The target is a DUF3168 domain-containing protein, and the sequence shown may be just one domain of it. The site ran from its N-terminal helix, across neighbouring strands and loops, to a helix near its C-terminus, and offered a mix of hydrophobic and charged side chains.

Target sequence: MKNILIDIYELLIHDPFITEHVANRIKFDVYPEPGNIALPYIVMSEIDDTLPTEYADNDNLALSYLVQIDVYVPLKSSTQPRELCADLSYHISRLLKDNLGMANTSNSQPEYSDEFQVYRRAKRYEGIFYRNEIMNN

The starting design was a helical minibinder of 72 residues: SEEERARAEFRREMREFFEETARENGLPPLGEEFIDERERYVKNFDTLEELRAFLKVLQKAFRRKIAAALAQ

Here is the predicted structure of the unmutated complex.
């Protein structure tokens, strides 16, 4: 059975560029407390928790996934933290497109929190998966 | 440790969910391999809040599988 969040998680946790900078700091839905994060960190969440599973005919059962992935890079965690945040976020977008066919559909503005000295980028990704993809994983 | 207790609580809640949900939908009992596959990332989460968020991801995926199986 296909679990898109877990499939994405497995891509990230096994990717050399991601793990070099983020290690295993990849979480679902739990956002870091500012000031408690010394190293780069990723948060994943599913934005729409209700998906159609209606069966119109044998070939048309499909699920739509909308996922948000946030990258945090603390100022002191890198010599180029703004660039690292952008590079990690872009690399994630390539992994999802190339391996899962999920397209980046929206982006938040890049931001820096001066209070907590952290760079953040958020991207949203969409994928549509059909019955045979859902049932055969 | 507190982390070990959180992980033990997570494993119990996860097993209870999958077993009860399988039973309620007329599915055969799930095997230990099924449970073990879902548990392999537990060590990457440190708090009960993080583990419960992970559990919700697993629960949603299972409910979707059941819904897809029952659509016919």

No binding measurements lie behind any of this: every structure and every outcome is a prediction.

The binder met the target with its second helix, its third helix and the loop between them. A script chose the swaps, and each trial was built on and compared with the current lead, which at first was the starting design.

## Trial 1: V57P

V57P was predicted to diminish binding sharply. Val57, in the binder's third helix, had rested against the target's Leu5, Ile6 and Phe28, and with proline there the binder could not be placed reliably. Proline lacks the backbone NH that a helix needs for hydrogen bonding, so it probably distorted the helix just where it met this hydrophobic patch. The swap was dropped.

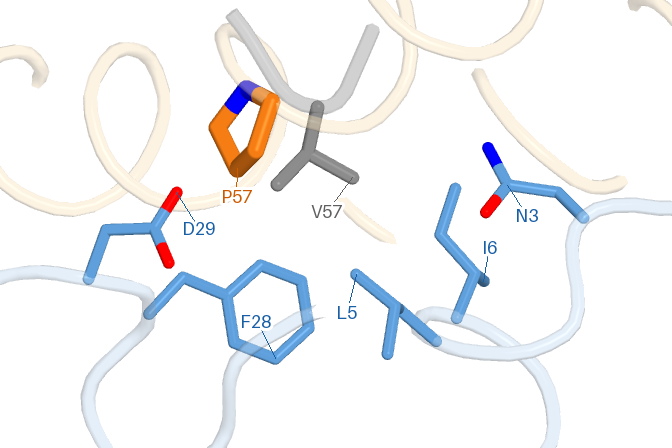
V57P near the target's Leu5, Ile6 and Phe28, with the old side chain in gray, the new one in orange and target residues in blue. In every panel, a dashed line is a polar contact in that particular model; the description keeps to bonds found in a majority of the models.

## Trial 2: D46S + R64L

With D46S + R64L, predicted binding diminished greatly. The binder's loop residue Asp46 had formed a salt bridge with the target's Lys27. Arg64, in the third helix, had formed another with the target's Glu46 while lying against its Leu63 and Tyr65. Neither serine nor leucine carries a charge, which may be why no convincing complex emerged, though the two effects could not be separated. The lead stayed as it was.

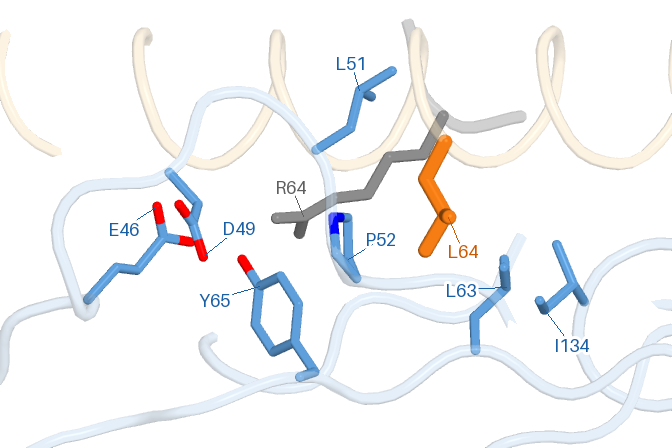
R64L, with the target's Glu46, Asp49, Leu63 and Tyr65.

## Trial 3: F45M + R64H + A69K

F45M + R64H + A69K was predicted to diminish binding by a wide margin. From the binder's loop, Phe45 had nestled among the target's Tyr9, Lys27 and Phe28, while Ala69, in the third helix, only grazed the target's Met135. The variant's position on the target was uncertain. Methionine gives up a flat ring, and histidine, shorter than arginine and mostly neutral, is a poor partner for the target's Glu46. Any of the three swaps might have contributed, and none was kept.

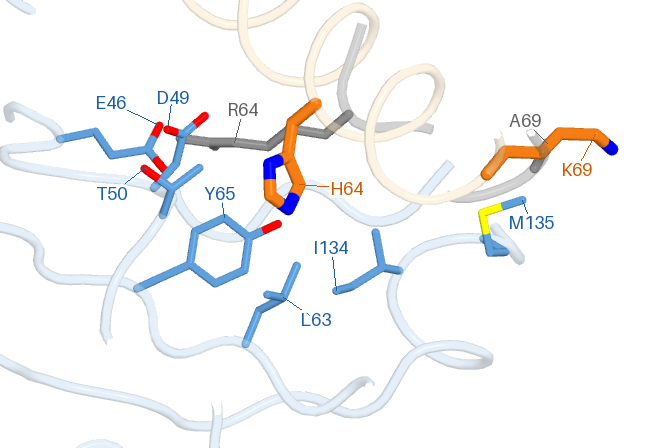
R64H and A69K, with target residues including Glu46, Leu63, Tyr65 and Met135.

## Trial 4: Y41F + E50L + A71Y

For Y41F + E50L + A71Y, the prediction was severely diminished binding. Tyr41, in the binder's second helix, had lain against the target's Tyr9 and Glu10 and hydrogen-bonded to that glutamate. Glu50, in the third helix, had paired with the target's Lys27 and touched its Val30, whereas Ala71, in the tail, had no lasting contact. Removing both the hydroxyl and the negative charge plausibly cost polar links, but no dependable arrangement was found to confirm it. All three were discarded.

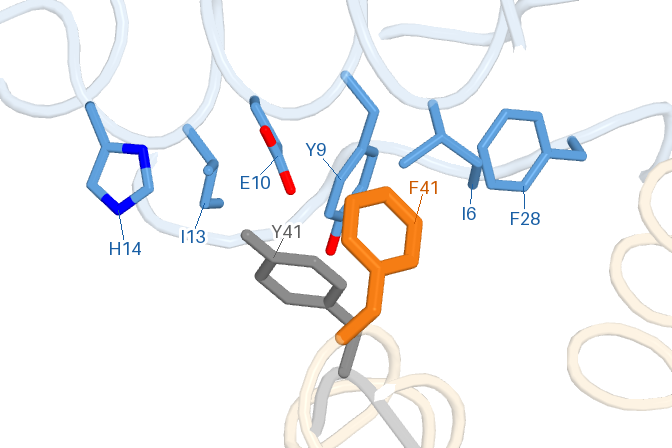
Y41F laid onto the earlier design's pose, near the target's Tyr9 and Glu10.

## Trial 5: Y41V

On its own, Y41V was predicted to diminish binding drastically, so it was dropped. The binder no longer settled into a clear position. Valine is too short to reproduce tyrosine's contact with the target's Tyr9 and Glu10, and its side chain cannot hydrogen-bond. This single swap suggested that the position needed reach, a polar tip, or both.

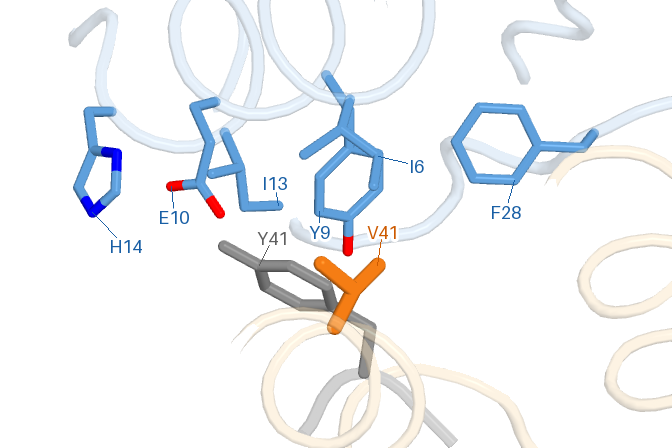
Y41V, with the target's Ile6, Tyr9, Glu10 and Ile13.

## Trial 6: A68L

A68L was predicted to boost binding greatly. Near the end of the binder's third helix, Ala68 had only brushed the target's Leu61, Ile134 and Met135. Leucine packed firmly against them and reached the target's Leu63 too, while the binder's Lys65 gained contact with Met135. The likely explanation was that a larger nonpolar side chain filled a hydrophobic hollow that alanine had left mostly empty. This design became the current lead.

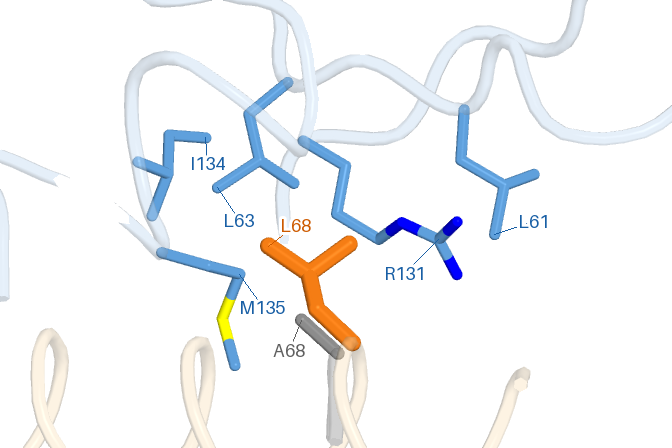
A68L among the target's Leu61, Leu63, Ile134 and Met135.

## Trial 7: Q59E

Predicted binding diminished steeply with Q59E. Neither glutamine nor glutamate at this third-helix position made steady contact with the target. Elsewhere, the binder's Asn44 stopped packing against the target's Asn24, and the target's Ile6 lost the binder's Leu58 but gained its Tyr41. These shifts did not clearly explain so large an effect. Gln59 stayed.

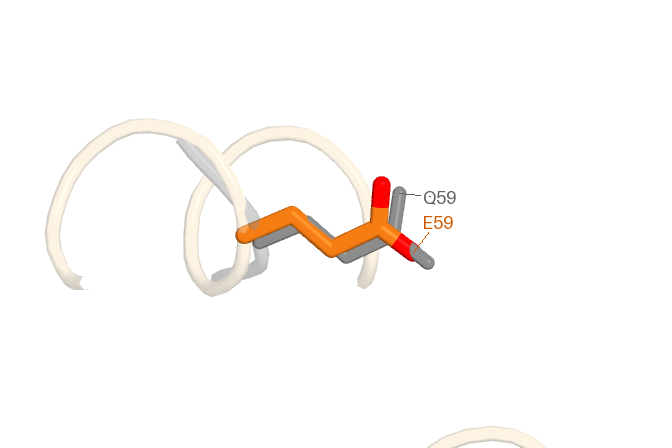
Q59E, with no target residue close enough to be drawn.

## Trial 8: R38L + L68E

R38L + L68E was predicted to diminish binding heavily. Arg38, in the binder's second helix, had made only glancing contact with the target's Met1, but Leu68 had been seated among the target's Leu61, Leu63, Ile134 and Met135. The variant yielded no trustworthy complex. Burying a carboxylate among nonpolar groups is costly, which made Glu68 the likelier cause, although it was not tested alone. The current lead held.

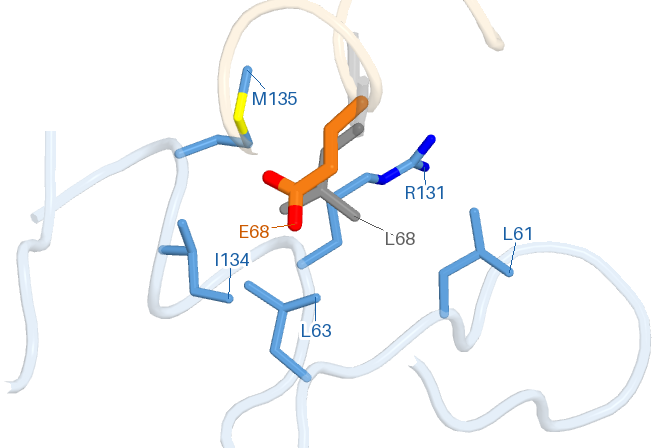
L68E laid onto the earlier design's pose, beside the target's Leu61, Leu63, Ile134 and Met135.

## Trial 9: Y41I

Y41I brought a large predicted loss of binding. In the current lead, Tyr41 touched the target's Tyr9, Glu10 and His14 and hydrogen-bonded to Glu10. Isoleucine kept Tyr9 and picked up Ile6, but lost the rest. The binder's Phe45, Ala53 and Val57 also lost contact with the target's Tyr9, Phe28 and Ile6, respectively, although its Phe34 gained the target's Met1. As with valine, a branched hydrophobic group seemed unable to replace a long ring ending in a hydroxyl. Tyrosine remained.

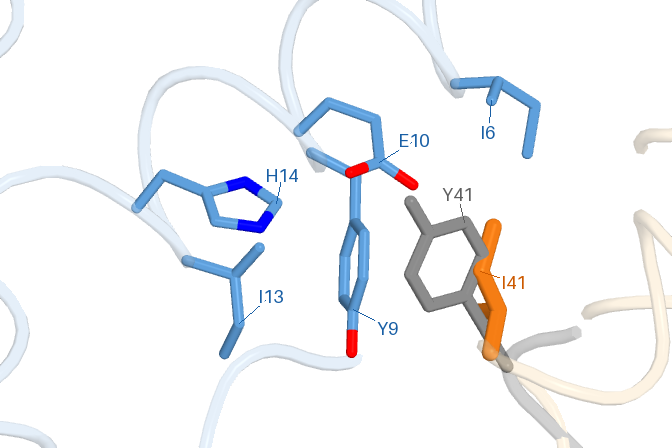
Y41I, with the target's Ile6, Tyr9, Glu10 and His14.

## Trial 10: R15E + F54L

Together, R15E + F54L were predicted to diminish binding substantially. Position 15, in the binder's first helix, had no steady target contact before or after. In the third helix, Phe54 had spanned the target's Ile6 and Phe28, but leucine reached only Phe28. The binder's Tyr41 gained Ile6, while its Arg40 lost a salt bridge to the target's Glu10 and its Leu68 lost the target's Leu63. The smaller side chain may have underfilled the patch, but the charge reversal could also have mattered. Neither swap was kept.

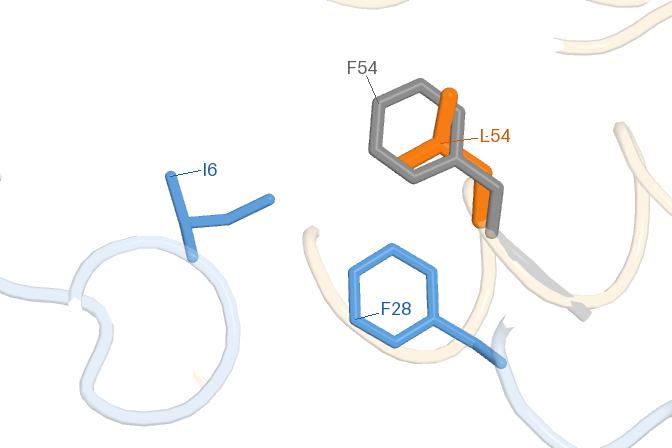
F54L next to the target's Ile6 and Phe28.

## Trial 11: L30V + A53S + A61G

L30V + A53S + A61G was predicted to boost binding. The binder's loop position 30 stayed clear of the target. In the third helix, Ser53 kept alanine's contact with the target's Phe28 and added a hydrogen bond to that residue's backbone. Gly61 only skimmed the target's Asn3, which alanine had pressed against, and the binder's Phe34 gained the target's Met1. A small hydroxyl suits an accessible backbone group and may have helped, but no swap was isolated. All three entered the current lead.

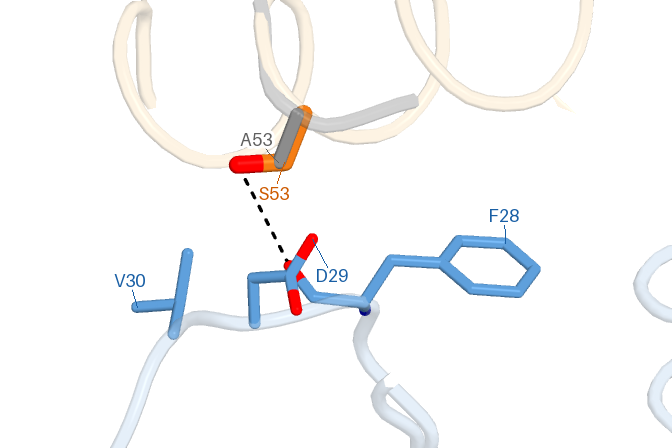
A53S alongside the target's Phe28, Asp29 and Val30.

## Trial 12: Y41I + F45D

Binding was predicted to diminish markedly under Y41I + F45D. The pair removed the binder's rings flanking the target's Tyr9, along with Tyr41's hydrogen bond to the target's Glu10, and no reliable binding geometry remained. Aspartate seemed ill suited to the spot beside the target's Phe28, but Y41I had already done badly alone, so the share due to F45D was unclear. The pair was set aside.

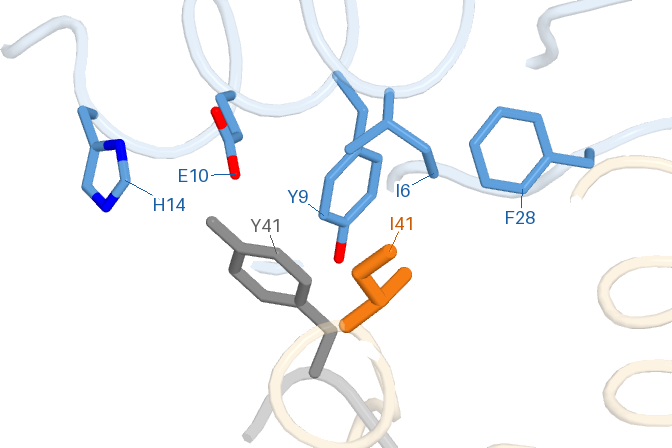
Y41I laid onto the earlier design's pose, near the target's Tyr9, Glu10 and His14.

## Trial 13: E37K + K65N

E37K + K65N gave a predicted boost to binding. Glu37, in the binder's second helix, had made no stable contact, whereas lysine formed salt bridges with the target's Asp7 and Glu10. In the third helix, Asn65 kept lysine's contact with the target's Met1, gave up Met135 and hydrogen-bonded to the backbone of the target's Lys2.

Around them, the binder's Arg38 bonded to the backbone of Met1, and its Tyr41 and Leu68 gained the target's Ile13 and Met135, respectively. The binder's Arg40 lost its bridge to Glu10, Phe34 left Met1, and Val57 left Ile6. Putting a positive charge opposite an acidic patch offered a plausible explanation, though the credit belonged to the pair. Both swaps were carried forward.

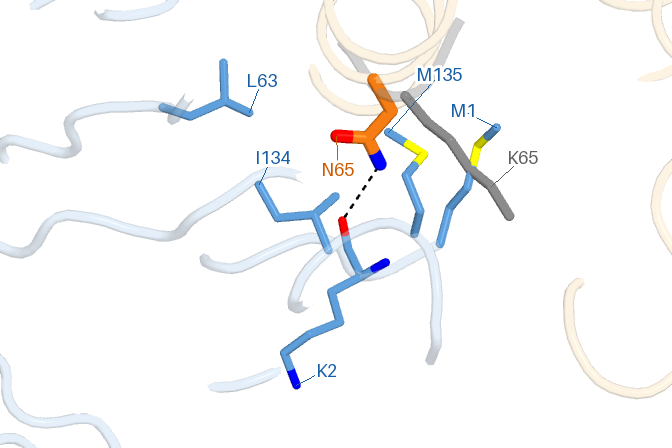
K65N, with the target's Met1, Lys2 and Met135.

## Trial 14: F45W + F54W

F45W + F54W was predicted to diminish binding strongly. The binder's phenylalanines had both met the target's Phe28, with Phe45 also touching Tyr9 and Lys27, and Phe54 touching Ile6. With tryptophans, the model could not place the binder with any assurance. The larger rings may have crowded an already snug surface, though either could have been responsible. The lead was unchanged.

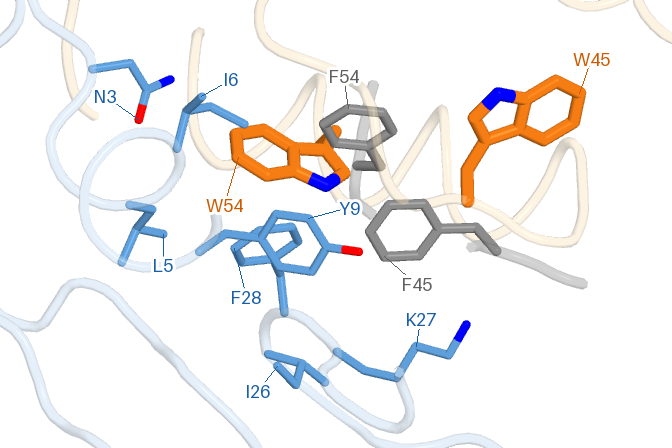
F45W and F54W, with the target's Ile6, Tyr9, Lys27 and Phe28.

## Trial 15: E49L + A69L

The prediction for E49L + A69L was diminished binding. Both positions lay in the binder's third helix. Leu49 touched the target's Val30 just as glutamate had, while Leu69 traded alanine's contact with the target's Met135 for Ile134. The binder's Asn65 also gained Ile134, but its Leu68 lost Met135 and its Lys37 lost the bridge to the target's Asp7. The added hydrophobic bulk seemed to rearrange the packing without improving it, and the pair was dropped.

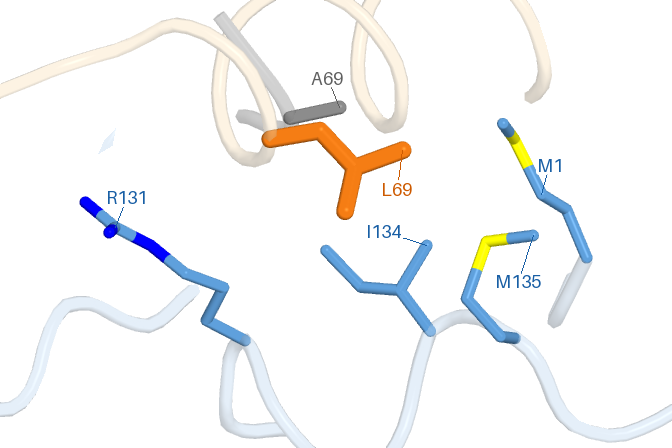
A69L near the target's Ile134 and Met135.

## Trial 16: Q72L

Q72L was predicted to diminish binding considerably. The binder's terminal Gln72 had lightly touched the target's Leu61, and leucine found no steady partner. Farther away, the binder's Lys37 lost its hold on the target's Asp7 and Glu10. That loss may have mattered, but the contacts did not reveal how a terminal swap caused it. Glutamine was retained.

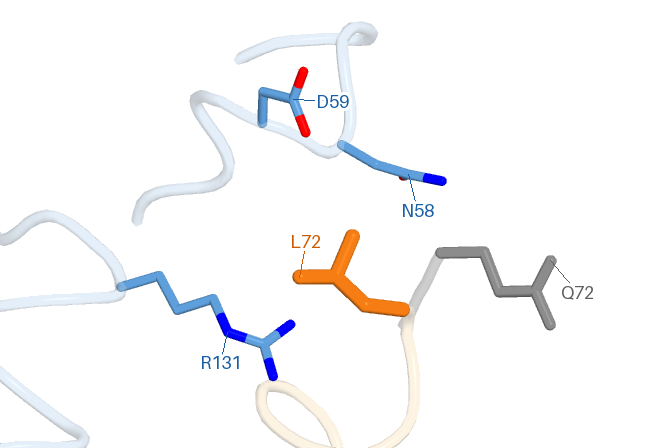
Q72L, with the target's Asn58, Asp59 and Arg131.

The best design overall came from trial 13 and carried L30V + E37K + A53S + A61G + K65N + A68L. It was predicted to bind far better than the starting design, with a confidently modelled interface.

Final sequence: SEEERARAEFRREMREFFEETARENGLPPVGEEFIDKRERYVKNFDTLEELRSFLKVLQKGFRRNIALALAQ

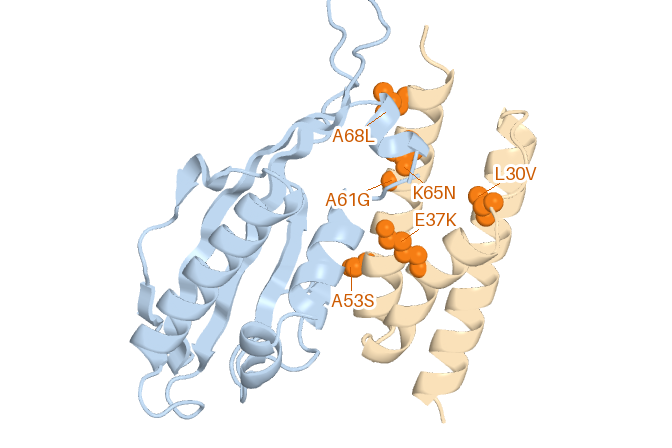
The whole final complex, with the target in pale blue, the binder in pale orange and side chains that differ from the start as orange spheres.

So what did this target want? The predictions favored well-fitted hydrophobic side chains in two areas. The binder's Leu68 filled the hollow around the target's Leu61, Leu63, Ile134 and Met135, and was the only swap shown to help by itself. The binder's Phe45, Phe54, Val57 and Leu58 covered the patch around the target's Ile6 and Phe28. Nearby, position 41 favored tyrosine, with a ring against the target's Tyr9 and a hydroxyl for its Glu10.

Around these areas, the predictions favored complementary charges: binder Lys37 facing Asp7 and Glu10, Glu50 facing Lys27, and Lys60 and Arg64 facing Glu46. The small polar Ser53 and Asn65 bonded to the target's backbone. Support for these polar choices came from modelled contacts and combined swaps, so it was less direct.

The predictions argued against proline at binder position 57 and branched aliphatic residues at 41. More tentatively, they disfavored a negative charge at 68, loss of the positive charge at 64, and smaller or larger replacements for Phe45 and Phe54. Even positions with little or no target contact were not free to change, as Q59E and Q72L each greatly diminished predicted binding.